# Substitutions in a minibinder against a helix-turn-helix protein

The target is a helix-turn-helix protein from Paracoccaceae.

Target sequence: MAGEGGEHWTKMIRQNMEYPAWRALSPYAQALYPWIKLEWKGPSNNNNGRIQMSVRQAAHLLGCSTKTGAKALIELQQKGWIVVTQVAVLGVKGKARAHSYELTEIALPKGLGDVSAAKGNPVPRNLFRDWRPGDDFPVAEVRTNNPCRKNGI

Starting minibinder sequence: SEDENEIWISSKASKADVFLFLLENMLYNYRKRAKEGDDDEASFEEAWKLFKEHLKLSIKAAKKERS

A model of the two together, with the target as the first chain:
């Protein structure tokens, strides 16, 4: 059903989907990634690093449980496709339930305060290129009420 | 400059469309590796496992959708 709103497009790169980091993703994590990438507004309005995706939104887009949606977001971090740039905080109004993300395929906007962008034009980190089995990248938890079982993050 | 290297996905895509895109991409990658002689059995089995899972999910998503 086509609505009155504008149509937006995103580009998936076949060569990037040949890396071991892509093949190690579950089918749900693979499917979630284009939906996250569709939230990127392009190079002229670069919102990379400020892209939000809640667990409920992920589950809705994938047609799965919130547990499966949360796992997909974790997998994308583990395999170097996304990085959390701002951890979700439950506000007084319940608004801040989603992490903000960087897509590592895309450069952060200039001045976002990342070490990789400190001195020159930002470049994509493409962390997934360096991923190897057994070497998952760090993740930020996607459950906000999880007891503190670990010594911080 | 590498148009076949890029696949464009619309914000108007259905859930099924996205799973079908992933299925198409797997077939494309398999054909490319076979043409280049890189089609060992382990890589083939991995691709077919993912293929079957994506097909199942695309059917499930299509059953949930109406237009």
């Amino acid at each position: 059903m086509a609505g009155e709103g504008g149509e937006h497009w995103t580009k998936m790169i076949r060569q990037n989907m040949e890396y071991p980091a892509w093949r190690a993703l579950s089918p749900y994590a693979q499917a979630l990634y284009p939906w996250i990438k569709l939230e990127w507004k392009g190079p002229s309005n670069n919102n990379n690093g400020r892209i939000q995706m809640s667990v409920r939104q992920a589950a809705h887009l994938l047609g799965c449980s919130t547990k499966t949606g949360a796992k997909a977001l974790i997998e994308l971090q583990q395999k170097g496709w996304i990085v959390v740039t701002q951890v979700a905080v439950l506000g007084v109004k319940g608004k801040a339930r989603a992490h903000s993300y960087e897509l590592t395929e895309i450069a952060l906007p200039k001045g976002l305060g990342d070490v990789s962008a400190a001195k020159g034009n930002p470049v994509p980190r493409n962390l997934f290129r360096d991923w190897r089995p057994g070497d998952d990248f760090p993740v930020a938890e996607v459950r906000t009420n999880n007891p503190c079982r670990k010594n911080g993050i | 400059s590498e148009d076949e290297n890029e696949i464009w996905i619309s914000s108007k895509a259905s859930k099924a469309d996205v799973f079908l895109f992933l299925l198409e991409n797997m077939l494309y990658n398999y054909r490319k590796r076979a043409k280049e002689g890189d089609d060992d059995e382990a890589s083939f089995e991995e691709a077919w496992k993912l293929f079957k899972e994506h097909l199942k999910l695309s059917i499930k998503a299509a059953k949930k959708e109406r237009s």

All structures and outcomes here are computed by a structural model, so they are plausible but untested by experiment.

## 1. K32→N + H54→S

What happens when K32→N + H54→S shortens a side chain in each binder helix? Predicted binding is about the same as for the baseline, the best design so far, which remains the starting sequence. The binder gives up K32's salt bridge to target E18, along with H54's packing on target P27 and Q30 and its hydrogen bond to Q30. These contacts appear dispensable.

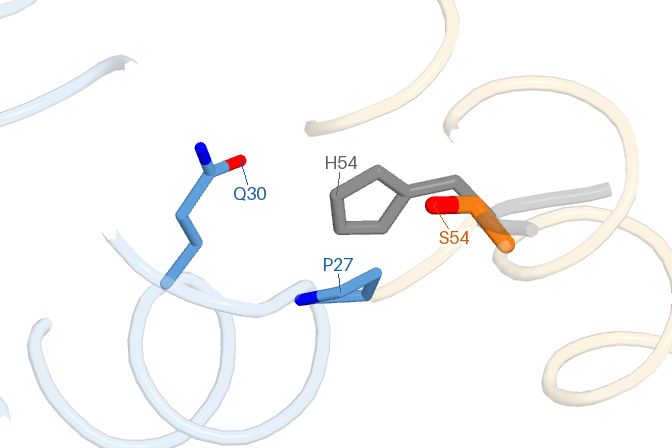
H54→S near target P27 and Q30, with the old side chain gray, the new one orange and target residues blue. Only one of the repeated predictions is pictured each time, with dashes for its possible hydrogen bonds; some don't hold up in repeat predictions, and the text doesn't count them.

## 2. S10→P + V18→L

What does S10→P + V18→L do to the binder's strand and first helix? The pair is predicted to diminish binding and is dropped. Proline cannot make serine's hydrogen bond to target E7 and generally suits strands poorly. The larger L18 keeps target W35 but trades A31 for P34. Either substitution could be responsible.

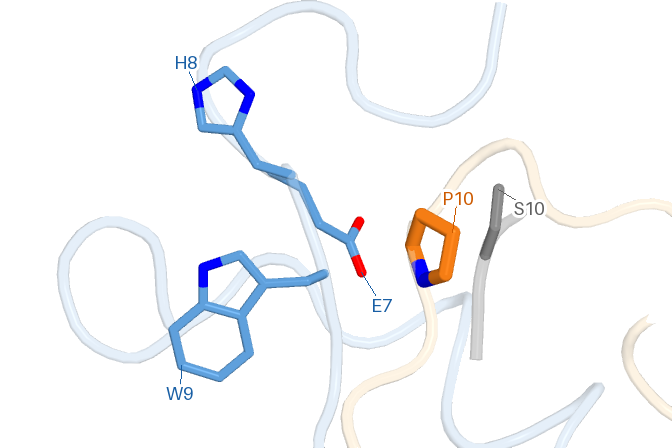
S10→P with target E7, H8 and W9.

## 3. S11→D

Does S11→D, in the loop after the binder's strand, matter? Binding is predicted to hold level, and the baseline stays. Aspartate brings a like charge near target E7 but keeps the hydrogen bonds to the backbone of target H8, which may matter more than the side chain's identity.

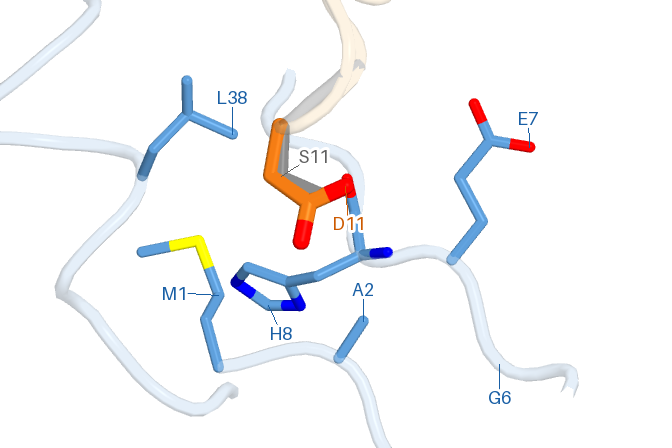
S11→D with target residues including E7 and H8.

## 4. E6→R

What follows from E6→R, a charge reversal on the binder's strand? The complex is predicted to be about as stable as before, so E6 stays. Its salt bridge with target K11 gives way to neighboring positive charges, though packing on K11 persists. Water may screen the charges enough to make either arrangement tolerable.

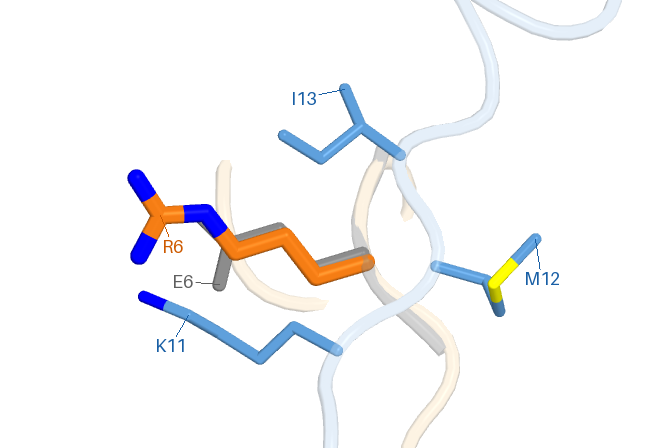
E6→R with target K11, M12 and I13.

## 5. L22→V

How does L22→V fare in the binder's first helix? It is predicted to boost binding and enters the baseline. Valine packs against target Q30 and A31, as leucine did. Meanwhile binder F21 gains target P34, and binder H54 loses its hydrogen bond to target Q30. Perhaps the shorter side chain lets the helix settle more comfortably.

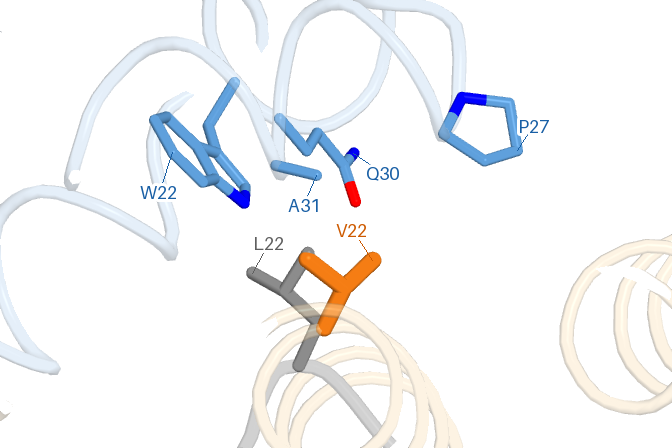
L22→V with target W22, P27, Q30 and A31.

## 6. M26→R

What about M26→R, one turn along that helix? Predicted binding hardly moves, and the baseline keeps M26. Methionine has no lasting contact with the target, whereas arginine packs on target P27 and hydrogen-bonds to Q30 and the backbone of L25. The cost of stripping water from these polar groups may offset the new bonds.

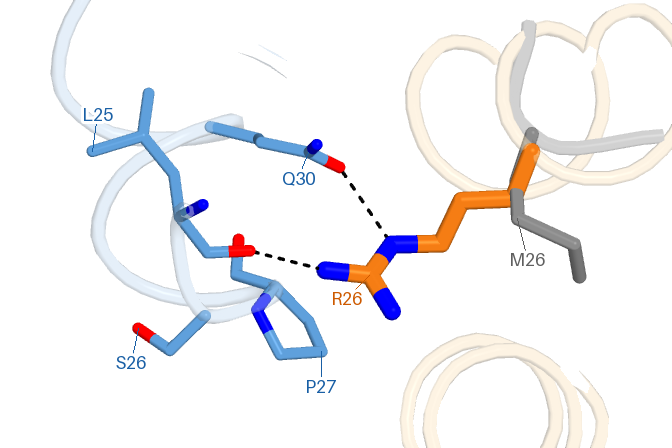
M26→R with target L25, S26, P27 and Q30.

## 7. F21→E

How does the complex respond to F21→E, a charge replacing a ring in the first helix? Its predicted stability is essentially unchanged, and F21 stays. Phenylalanine lies against target M12, M17 and P34, while glutamate finds no regular partner. Binder V18 picks up P34, but the contacts do not really explain why losing so much hydrophobic packing is tolerated.

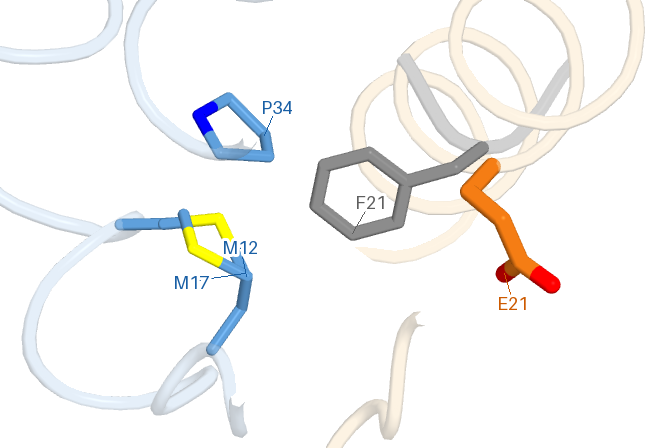
F21→E with target M12, M17 and P34.

## 8. W8→N + F21→L

What if W8→N + F21→L removes rings from both strand and helix? Binding is predicted to remain comparable, leaving the baseline in place. Binder W8 covers target W9, T10 and K11, but asparagine reaches only W9, and binder L21 merely grazes target M12. The strand's backbone pairing survives and may be what holds this region together.

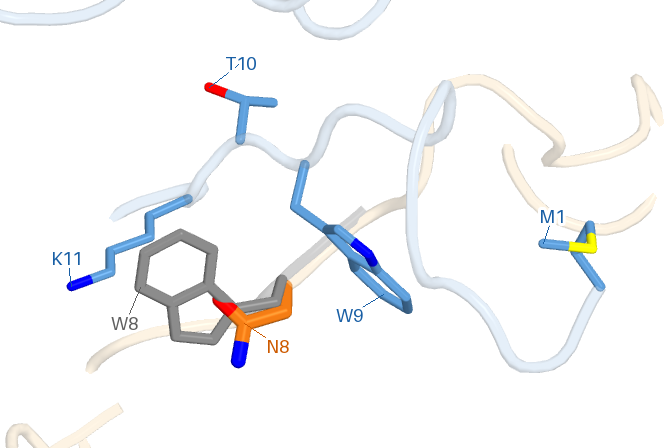
W8→N with target residues including W9, T10 and K11.

## 9. K15→T

What is the effect of K15→T, early in the binder's first helix? It is predicted to stabilize the complex and is carried forward. Lysine rests against target L61 and G63, whereas threonine hydrogen-bonds to the backbone of L61 and packs on L62. A short side chain with both a hydroxyl and a methyl group plausibly suits this target helix end, where free backbone groups adjoin leucines.

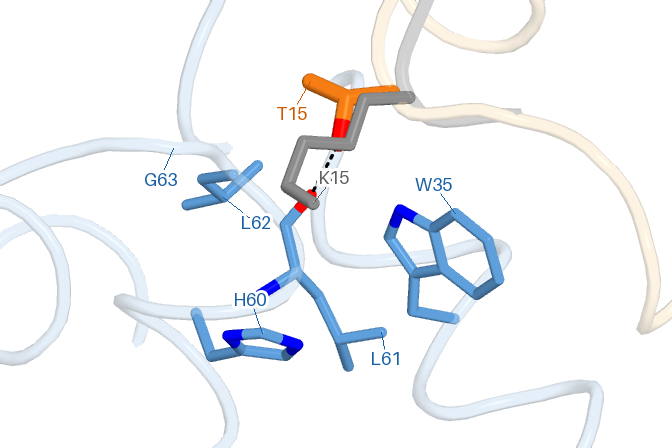
K15→T with target W35, H60, L61, L62 and G63.

## 10. L50→F

How does L50→F play out in the binder's second helix? It is predicted to destabilize the complex, so L50 stays. In the baseline, leucine packs on target Y28. Phenylalanine sits on target P27 instead, and binder A47 loses its contact with that proline. The bulkier ring may push the helix into a less favorable position.

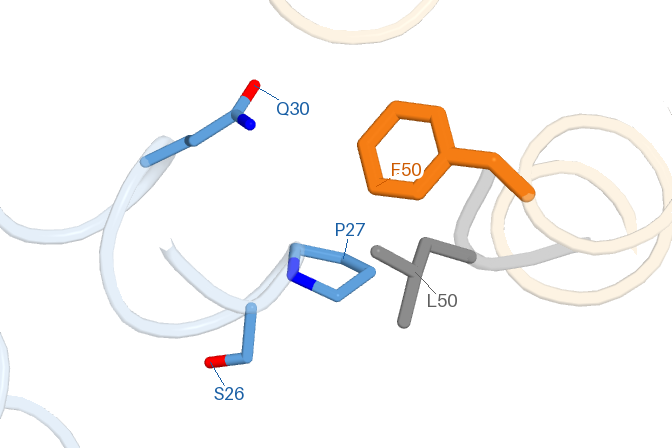
L50→F with target S26, P27 and Q30, the old binder laid onto the new pose.

## 11. D40→W

Does D40→W, in the loop between the binder's helices, make a difference? None to speak of is predicted, and the baseline stands. Aspartate's salt bridge to target R23 disappears, and tryptophan makes no consistent contact in its place. That charge pair seems to contribute little.

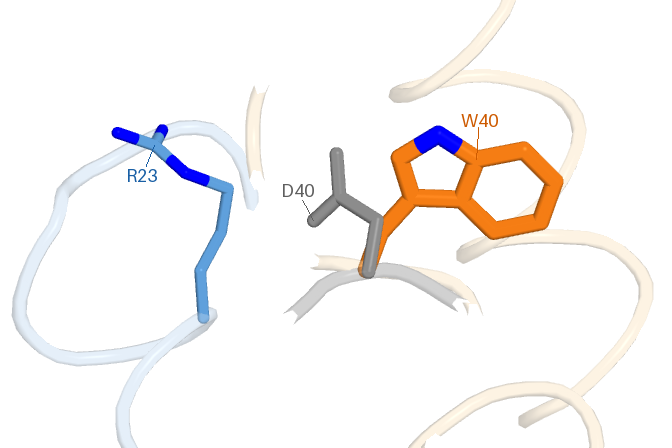
D40→W with target R23.

## 12. E4→P + D40→Y

What comes of altering two binder loop positions with E4→P + D40→Y? Predicted binding stays level, and neither is kept. Proline loses E4's backbone hydrogen bond to target R14, while tyrosine replaces the salt bridge to target R23 with packing. The effects could both be small, or they could cancel.

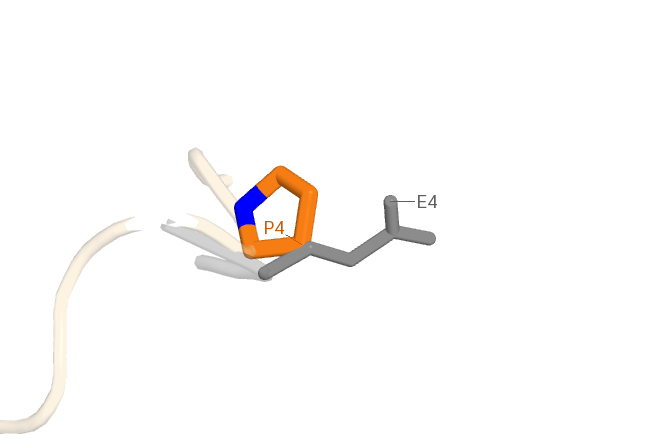
E4→P, with no target residue close enough to be drawn.

## 13. D40→Y

And D40→Y alone? The complex is again predicted to be about as stable as the baseline, which keeps D40. Tyrosine packs on target R23 as before, so the binder seems indifferent to a salt bridge, packing or no contact here. By inference, E4→P has little effect either.

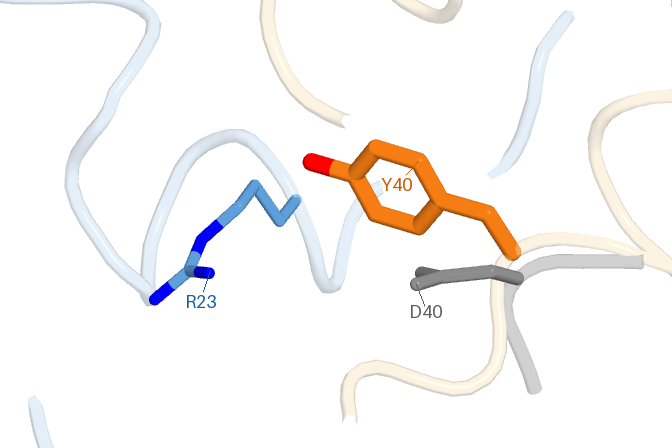
D40→Y with target R23.

## 14. F21→W

What does a larger ring, F21→W, do in the first helix? It is predicted to diminish binding and is not retained. Tryptophan keeps target M12, M17 and P34 and also reaches target W22, so lost packing at this position is no explanation. Since the smaller glutamate and leucine are tolerated, crowding is a reasonable guess.

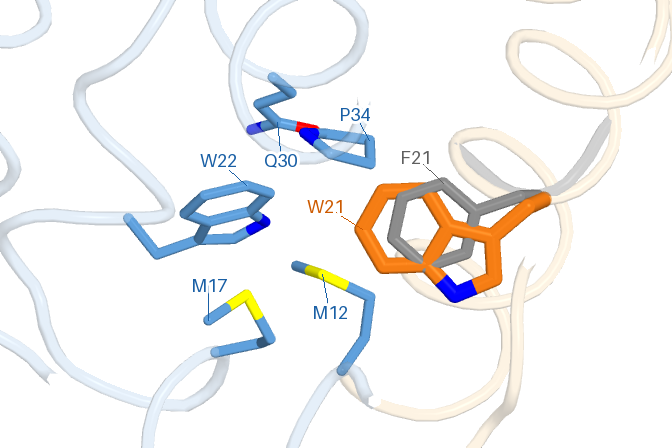
F21→W with target M12, M17, W22, Q30 and P34.

## 15. F44→K + L57→I

How does F44→K + L57→I, both in the second helix, turn out? Together they are predicted to boost binding, and both join the baseline. Position 44 has no sustained target contact with either residue. L57 touched target P27 and Y28 in the starting design but no longer does so reliably, and isoleucine restores that packing. P27 also gains binder E53 while losing binder V22, E46 and A47, suggesting that the helices shift. Neither substitution is tested alone, so the credit belongs to the pair.

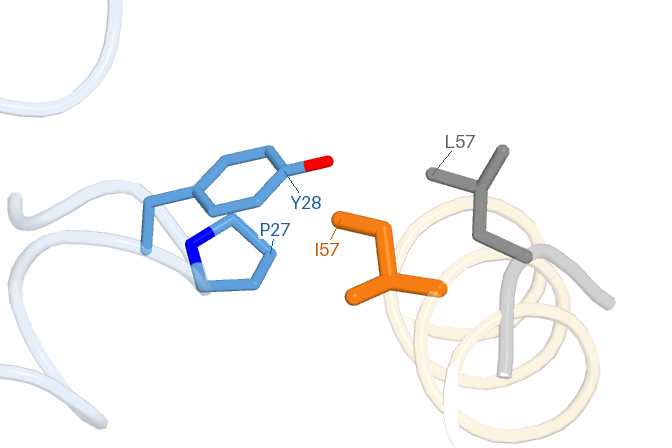
L57→I with target P27 and Y28, the old binder laid onto the new pose.

## 16. I57→M

Where does I57→M, at the same binder position, lead? Binding is predicted to be much the same, and I57 stays. The more flexible methionine keeps target Y28 but lets go of P27, suggesting that this position need not touch both.

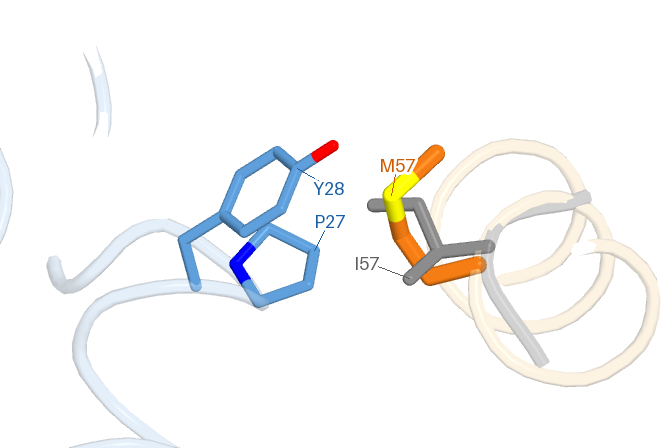
I57→M with target P27 and Y28.

## What the predictions favor

The best design carries K15→T + L22→V + F44→K + L57→I. It is predicted to bind far better than the starting minibinder, with a confidently modelled interface.

Final sequence: SEDENEIWISSKASTADVFLFVLENMLYNYRKRAKEGDDDEASKEEAWKLFKEHLKISIKAAKKERS

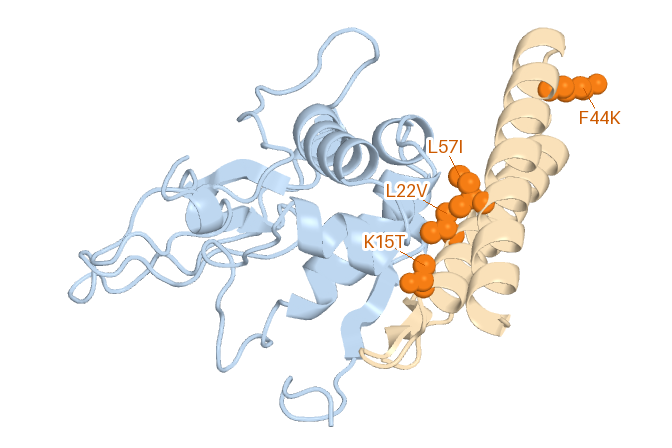
The final complex, with the target pale blue, the binder pale orange and side chains that differ from the start as orange spheres.

The predictions favor a binder strand that pairs with the target's, with binder I7, I9 and S11 bonding backbone to backbone with target M12, T10 and H8. Side chains at binder positions 6, 8 and 11 appear forgiving.

In the first helix, they favor a small hydroxyl-bearing residue at binder 15 against target L61 and L62, and a compact hydrophobic one at 22 against target Q30 and A31. Binder V18 and F19 extend the packing across target Y28, A31, P34 and W35, while binder E24 and N25 offer polar partners to target R14, though F19, E24 and N25 are never varied. In the second helix, isoleucine or methionine at 57 suits target Y28, at least with lysine at 44.

Charge pairs at binder 6, 32 and 40 seem optional, and extra hydrogen bonds from 26 bring no predicted gain. What the predictions disfavor is tryptophan at 21, phenylalanine at 50, and proline at 10 combined with leucine at 18. This target appears to reward a close fit of modest side chains over added bulk.